Side-chain requirements of a minibinder directed at acylphosphatase

The target was acylphosphatase, a small enzyme that hydrolyses acyl phosphates. The modelled binding site comprised part of a helix, the loop leading into it, a neighbouring strand residue and a second, proline-containing loop.

Target sequence: MRDEGTRRVRVLVSGQVQGVFFRATCAHEAEDAGVSGWVRNRSDGRVEAVFEGRPPAVAHMVAWMRHGPPEARVDAVAVSEEPAVEEPAAEAAPGGRSPSRPGTRAASEPAAGAHGFVVLR

Starting sequence of the 94-residue minibinder: RRPPAFRFYRLTARTGAREVVFRAAVRRLPDGRWEPVHDDNAPPARLDPAAQRSADEILVRAAEAGDLEALRRELPEKVAERLPPGTTLAFRRV

Structure prediction before any mutation:
Amino acid sequence: MRDEGTRRVRVLVSGQVQGVFFRATCAHEAEDAGVSGWVRNRSDGRVEAVFEGRPPAVAHMVAWMRHGPPEARVDAVAVSEEPAVEEPAAEAAPGGRSPSRPGTRAASEPAAGAHGFVVLR
Amino acid sequence: RRPPAFRFYRLTARTGAREVVFRAAVRRLPDGRWEPVHDDNAPPARLDPAAQRSADEILVRAAEAGDLEALRRELPEKVAERLPPGTTLAFRRV
Repeated sequence: MRDEGTRRVRVLVSGQVQGVFFRATCAHEAEDAGVSGWVRNRSDGRVEAVFEGRPPAVAHMVAWMRHGPPEARVDAVAVSEEPAVEEPAAEAAPGGRSPSRPGTRAASEPAAGAHGFVVLR
Repeated sequence: RRPPAFRFYRLTARTGAREVVFRAAVRRLPDGRWEPVHDDNAPPARLDPAAQRSADEILVRAAEAGDLEALRRELPEKVAERLPPGTTLAFRRV
């Protein structure tokens, strides 16, 4: 049974998508939409992201990823559904930053459902 | 509609048959100021630090003033100081 309150997806974007400010603009869009997760450049030239949040907000992010910033050329988008991973904010990141900013540095990939949206390397 | 959070620019440097594209961006901070945005995979990796700082300053100033014509005039000149003689530059907002 799908949780109407939370949806989690993994998105892989192919094309001319690195070096065009995709990650920075994706993070801005996710913060505006109230979506948690992360975005990174892959060594194979793709952009990979995880979005977790309310289903309409996650749908907005998926639609945005099909276009990206103006200089991006998106050739393909692969979307995979994942089970939502919701942790209490206090337990998930007791030593972390408030979820209000995406500037938190993470040494490793944070758990899905953590507060905020993070740009990974 | 929300004001744009980002402005994107493309600068094309051509020397003879060789062409190099530089991409630049600025973003609007919550207090209304603008700051440069960098992408570590964006060309050019070879713009020297002084030229990069000059370009960033011009981009921020143009974004704050809303004066794209000043940007079109100033940015190619400042970047050209750091490029081989005979290089032509074209600037456009994306």

On the target, the first loop contributed Gly19, Val20 and Phe21, the helix Phe22 to Thr25 and His28, the strand Asn41, and the second loop Pro69, Pro70 and Glu71. The binder faced this surface with two strands and several loops. Each round introduced substitutions into the current lead, the best design up to that point, and was judged against it. All structures, and every gain, loss or lack of change, were estimated by computation rather than measured.

Round 1 introduced N41Q in a binder loop, where Asn41 formed a hydrogen bond with the target's own Asn41. Predicted binding was essentially unchanged, and the starting design remained the lead. The longer amide only grazed target Gln18, Gly19, Arg23 and Asn41, and binder Asp40 lost its salt bridge to target Arg121. Neither lost interaction appeared essential.

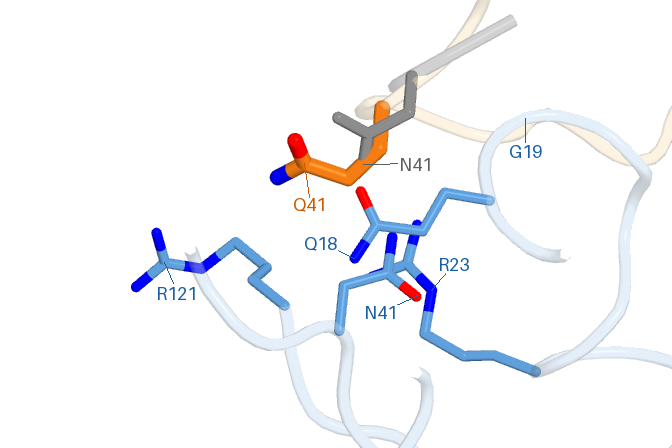
N41Q beside target Gln18, Gly19, Arg23, Asn41 and Arg121, with the old side chain gray, the new one orange and target residues blue. In every panel, a dashed line is a polar contact in that particular model; a bond that most other predictions lack is treated as absent in the text.

Round 2 combined F8H and R23W. Phe8, on the binder's first strand, lay against target Phe21, Thr25, Pro69 and Pro70, while Arg23, on its second, contacted target Val20 and Phe21 and formed a salt bridge with Glu71. The variant scored far below the current lead. It could not be placed reliably on the target, so the loss could not be traced to either substitution.

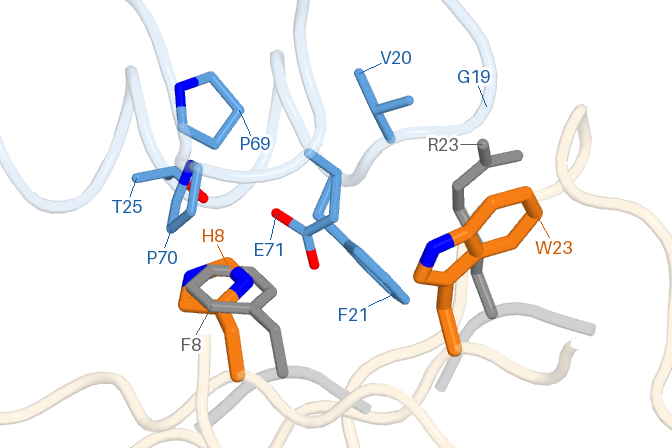
F8H and R23W with target Val20, Phe21, Thr25 and Pro69 to Glu71.

In round 3, L68F enlarged a residue of the binder's second helix that had no consistent contact with the target. The result was a better predicted binder and became the current lead. Phe68 made no consistent contact either, and binder Arg23 stopped packing against target Glu71 while keeping the salt bridge. The contacts did not explain the gain.

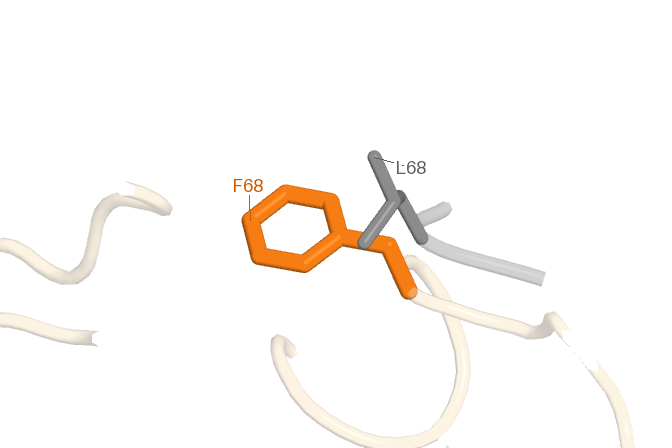
L68F, with no target residue near enough to be drawn.

Round 4 paired N41Q, at the residue hydrogen-bonded to target Asn41, with K78V, at a second-helix position without persistent target contacts. Predicted binding was stronger, and both substitutions were carried forward. Gln41 rested against target Gln18, Val78 stayed out of the interface, and binder Phe6 lost contact with target Ala24. The earlier neutrality of N41Q suggested a role for K78V, but that substitution was not tested alone.

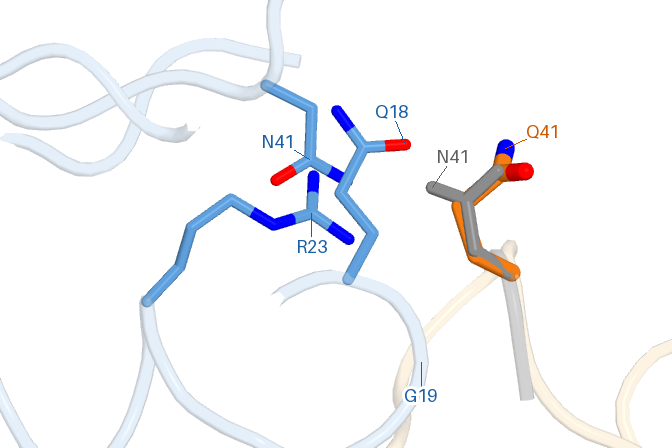
N41Q with target Gln18, Gly19, Arg23 and Asn41.

Round 5 tested D39H. Binder loop residue Asp39 lay against target Gly19 and Phe21, hydrogen-bonded to the Phe21 backbone and formed a salt bridge with target Arg23. The variant scored about level with the current lead and was not retained. His39 kept the packing and bonded to the Gly19 backbone instead. Elsewhere, binder Arg92 gained a salt bridge to target Glu71, while binder Phe8 and Ala42 lost contact with target Pro69 and Gly19, respectively. An alternative backbone hydrogen bond may have helped offset the missing charge.

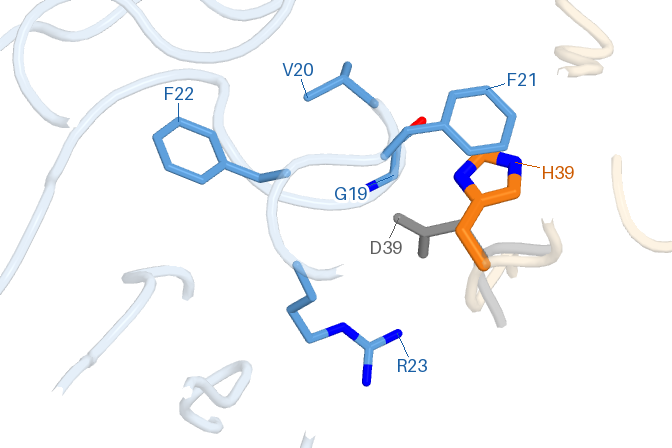
D39H with target Gly19 to Arg23.

In round 6, F8L and D39L replaced the ring lying against target Phe21, Thr25 and both prolines, and the carboxylate linking the target's Phe21 backbone and Arg23. Predicted binding was much weaker. No dependable bound arrangement emerged, leaving the share of each leucine unresolved.

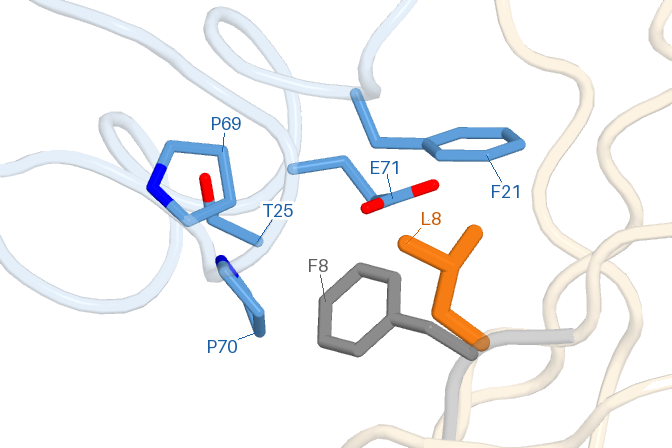
F8L, laid onto the earlier design's pose, with target Phe21, Thr25 and Pro69 to Glu71.

Round 7 introduced F8D and R23H, at two strand positions that both contacted target Phe21, the arginine also pairing with target Glu71. This was a far poorer predicted binder, and its position on the target was uncertain. Placing a carboxylate against a largely nonpolar patch and removing a salt bridge were both plausible costs.

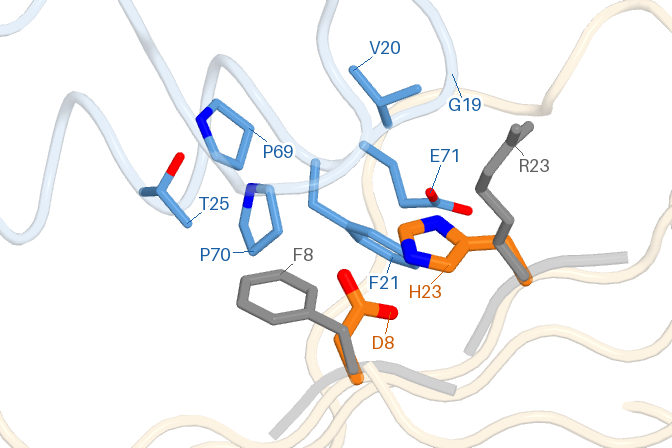
F8D and R23H, laid onto the earlier design's pose, with target Val20, Phe21, Thr25 and Pro69 to Glu71.

Round 8 made the single substitution F8I, at the ring spanning target Phe21, Thr25, Pro69 and Pro70. The design scored far below the current lead. Ile8 reached only Phe21, and binder Ala5 lost target His28, although binder Phe6 regained target Ala24. Hydrophobicity alone seemed insufficient, probably because a branched aliphatic group could not cover the same surface as a flat ring.

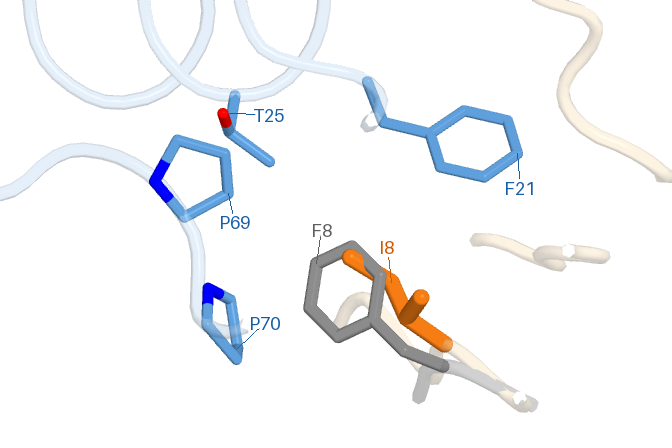
F8I with target Phe21, Thr25, Pro69 and Pro70.

Round 9 exchanged the same phenylalanine, with the same target partners, through F8V. Predicted binding was far weaker. Val8 retained only target Phe21, and the changes at binder Ala5 and Phe6 matched those seen with isoleucine. This supported the inference that position 8 needed to reach across to target Thr25 and the proline loop.

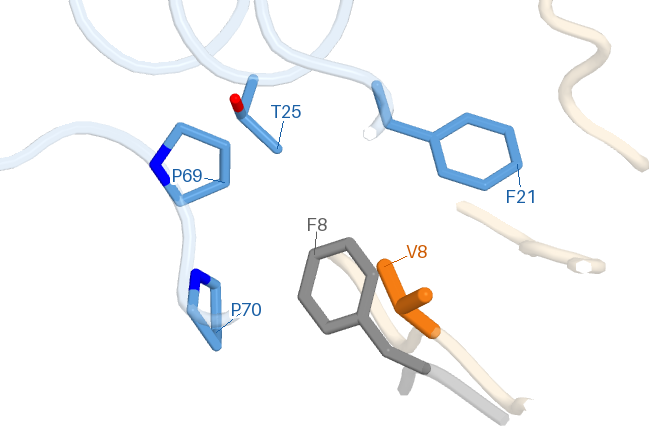
F8V with target Phe21, Thr25, Pro69 and Pro70.

In round 10, D39N and D40P removed two adjacent binder carboxylates, each salt-bridged to target Arg23. Predicted binding hardly moved, and the current lead stood. Asn39 still lay against target Gly19 and Phe21, both it and binder Gln41 hydrogen-bonded to the Gly19 backbone, and Pro40 merely brushed target Arg23. Binder Phe6 regained target Ala24, while Phe8 lost target Pro69 and Ala42 lost target Gly19. Negative charge at these positions appeared dispensable when backbone hydrogen bonds were available.

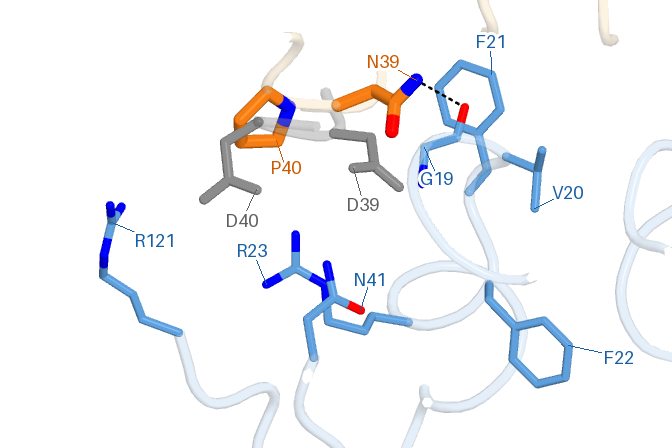
D39N and D40P with target Gly19 to Arg23, Asn41 and Arg121.

Round 11 examined D39F, at the aspartate engaging target Gly19, Phe21 and Arg23. The variant was a much poorer predicted binder. The binder shifted on the target, Phe39 found no lasting contact, and binder Ala42 left target Gly19. Unlike histidine, a phenyl ring offers no conventional hydrogen bond, which may explain why it was not accommodated beside this backbone.

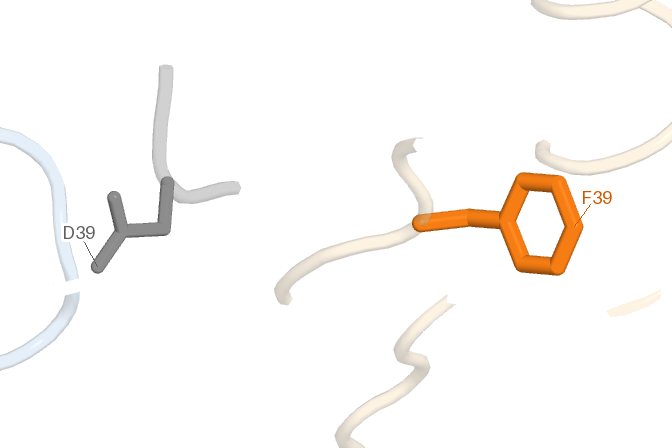
D39F, with the old binder laid onto the new pose and no target residue near enough to be drawn.

Round 12 introduced D40N, converting a loop carboxylate paired with target Arg23 into an amide. It scored above the current lead and replaced it. Asn40 only skimmed target Gly19, Arg23 and Asn41, but its neighbours gained backbone hydrogen bonds, Asp39 to target Val20 and Gln41 to target Gly19. Binder Phe6 recovered target Ala24, whereas Phe8 lost target Pro69 and Ala42 lost target Gly19. The benefit was probably indirect, with the binder loop settling more favourably against the target backbone.

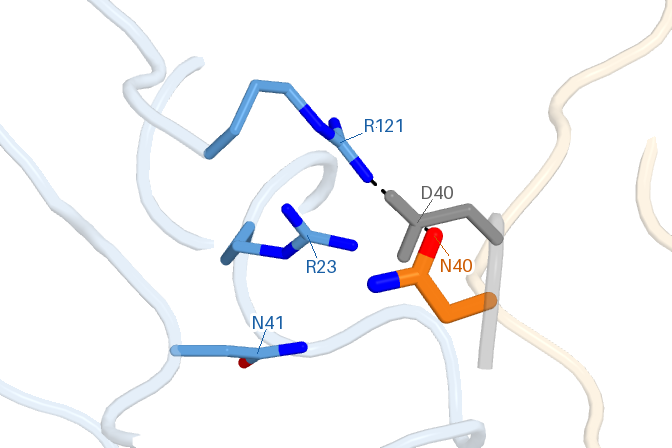
D40N with target Arg23, Asn41 and Arg121.

Round 13 combined R10Y and D39Y. Arg10, on the binder's first strand, formed a salt bridge with target Glu71, and Asp39 now bonded to the backbone of both target Val20 and Phe21. Predicted binding was much weaker, and no reliable complex was obtained. Either bulky ring could have disrupted the polar interaction it replaced.

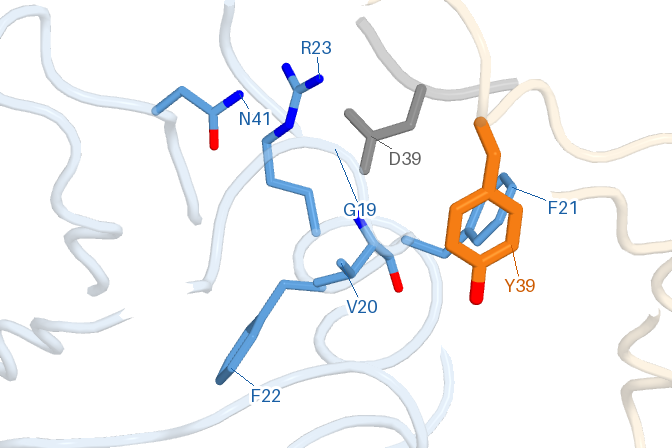
D39Y, laid onto the earlier design's pose, with target Gly19 to Arg23 and Asn41.

In round 14, A25L enlarged a second-strand residue touching target Phe21, and D39P replaced the backbone-bonded aspartate. The pair scored far below the current lead. Both new residues contacted Phe21, but Pro39 made none of the aspartate's polar interactions. Binder Phe8 and Arg23 regained packing against target Pro69 and Glu71, respectively, and Phe6 lost target Ala24. Lost hydrogen bonds, a constrained loop or crowding by leucine could each have contributed.

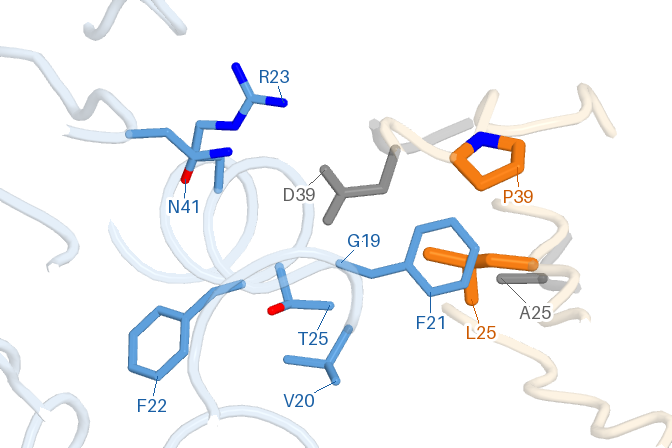
A25L and D39P with target Gly19 to Arg23, Thr25 and Asn41.

Round 15 tested A24G, at a second-strand binder residue in only glancing contact with target Phe21. Predicted binding was weaker. Gly24 made the same marginal contact, so the interface offered no explanation, although glycine's flexibility may have destabilised the strand carrying binder Arg23 and Ala25.

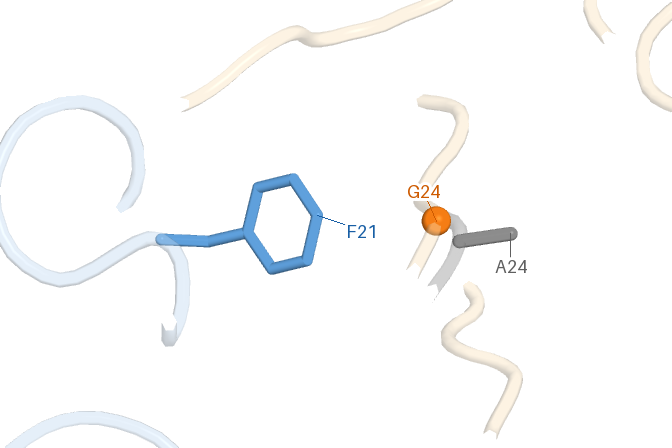
A24G with target Phe21.

Round 16 applied D39L alone, at the residue bonded to the target's Val20 and Phe21 backbone and paired with its Arg23. The result was a poorer predicted binder. Leu39 preserved the packing against target Gly19 and Phe21 but none of the polar interactions, and binder Gln41 lost its bond to Gly19. Packing apparently could not replace hydrogen bonding here. The larger loss in round 6, albeit from an earlier lead, suggested that F8L had carried a cost of its own.

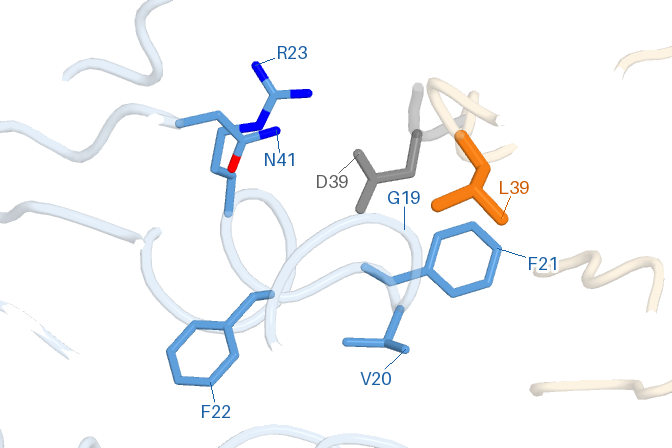
D39L with target Gly19 to Arg23 and Asn41.

In round 17, A5P altered a residue of the binder's N-terminal loop that leaned on target His28. The variant was an equivalent predicted binder and was not adopted. Pro5 kept the contact, suggesting that either small nonpolar residue could serve.

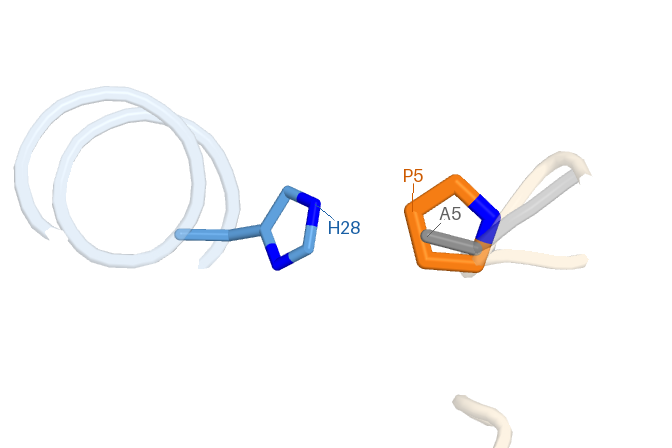
A5P with target His28.

Round 18 introduced V37Y, at a binder loop residue resting on target Phe21. It scored far below the current lead. Tyr37 touched both target Phe21 and Ala24, but binder Gln41 lost its hydrogen bond to target Gly19. The larger side chain may have displaced the loop, although the contacts only partly accounted for so large a loss.

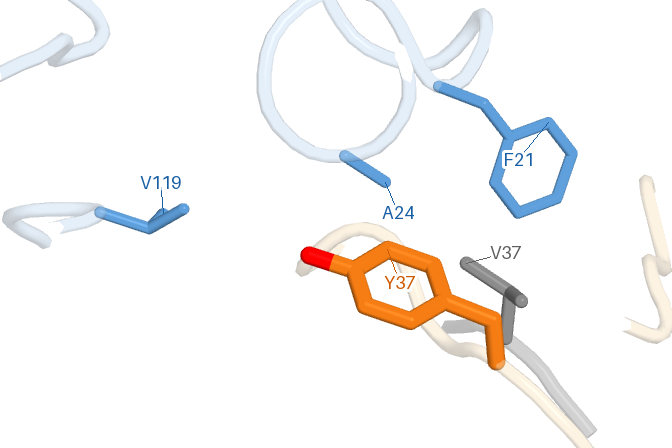
V37Y with target Phe21, Ala24 and Val119.

Round 19 paired R23F with N40T. Binder Arg23 lay along target Val20 and Phe21 and paired with Glu71, while Asn40 lightly touched target Gly19, Arg23 and Asn41. Predicted binding was far weaker. Phe23 contacted all of the arginine's partners but could not form the salt bridge. Thr40 hydrogen-bonded to target Arg23 and binder Ala42 regained target Gly19, yet the backbone bonds gained in round 12 disappeared. Either their loss or that of the salt bridge could have been responsible.

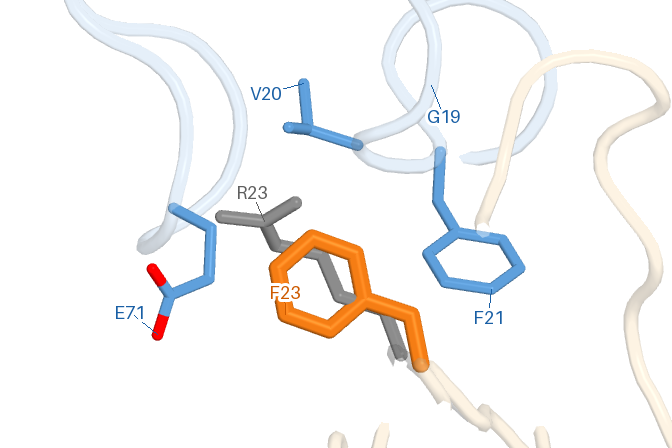
R23F with target Gly19, Val20, Phe21 and Glu71.

The best design overall was that of round 12, carrying L68F, N41Q, K78V and D40N. It was a far better predicted binder than the starting design, and its interface was modelled with confidence.

Final sequence: RRPPAFRFYRLTARTGAREVVFRAAVRRLPDGRWEPVHDNQAPPARLDPAAQRSADEILVRAAEAGDFEALRRELPEVVAERLPPGTTLAFRRV

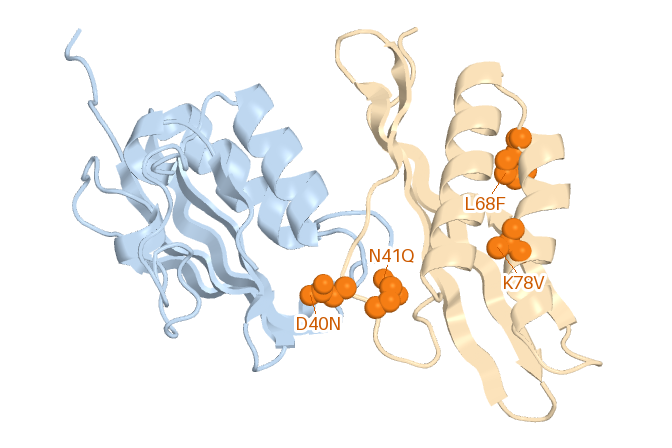
The whole final complex, with the target pale blue, the binder pale orange and side chains that differ from the start as orange spheres.

Taken together, the predictions favoured a binder that surrounded target Phe21 with Phe8, Arg23, Ala25, Val37 and Asp39. Position 8 was best served by phenylalanine, which also reached target Thr25 and Pro70. Position 39 appeared to need a side chain able to hydrogen-bond to the target backbone between Gly19 and Phe21, with histidine tolerated, as was asparagine alongside Pro40. Asparagine was preferred to aspartate at position 40, and Gln41 added a further backbone bond. Binder Arg10, Arg23 and Arg92 paired with target Glu71, although none was tested in isolation. At the margins, binder Phe6 and a small residue at position 5 covered the target helix near His28, and binder Val94 met target Pro70 and Glu71. The predictions disfavoured branched aliphatic residues at binder position 8, nonpolar residues at 39, tyrosine at 37, glycine at 24 and every tested combination that removed the binder's Arg10 or Arg23.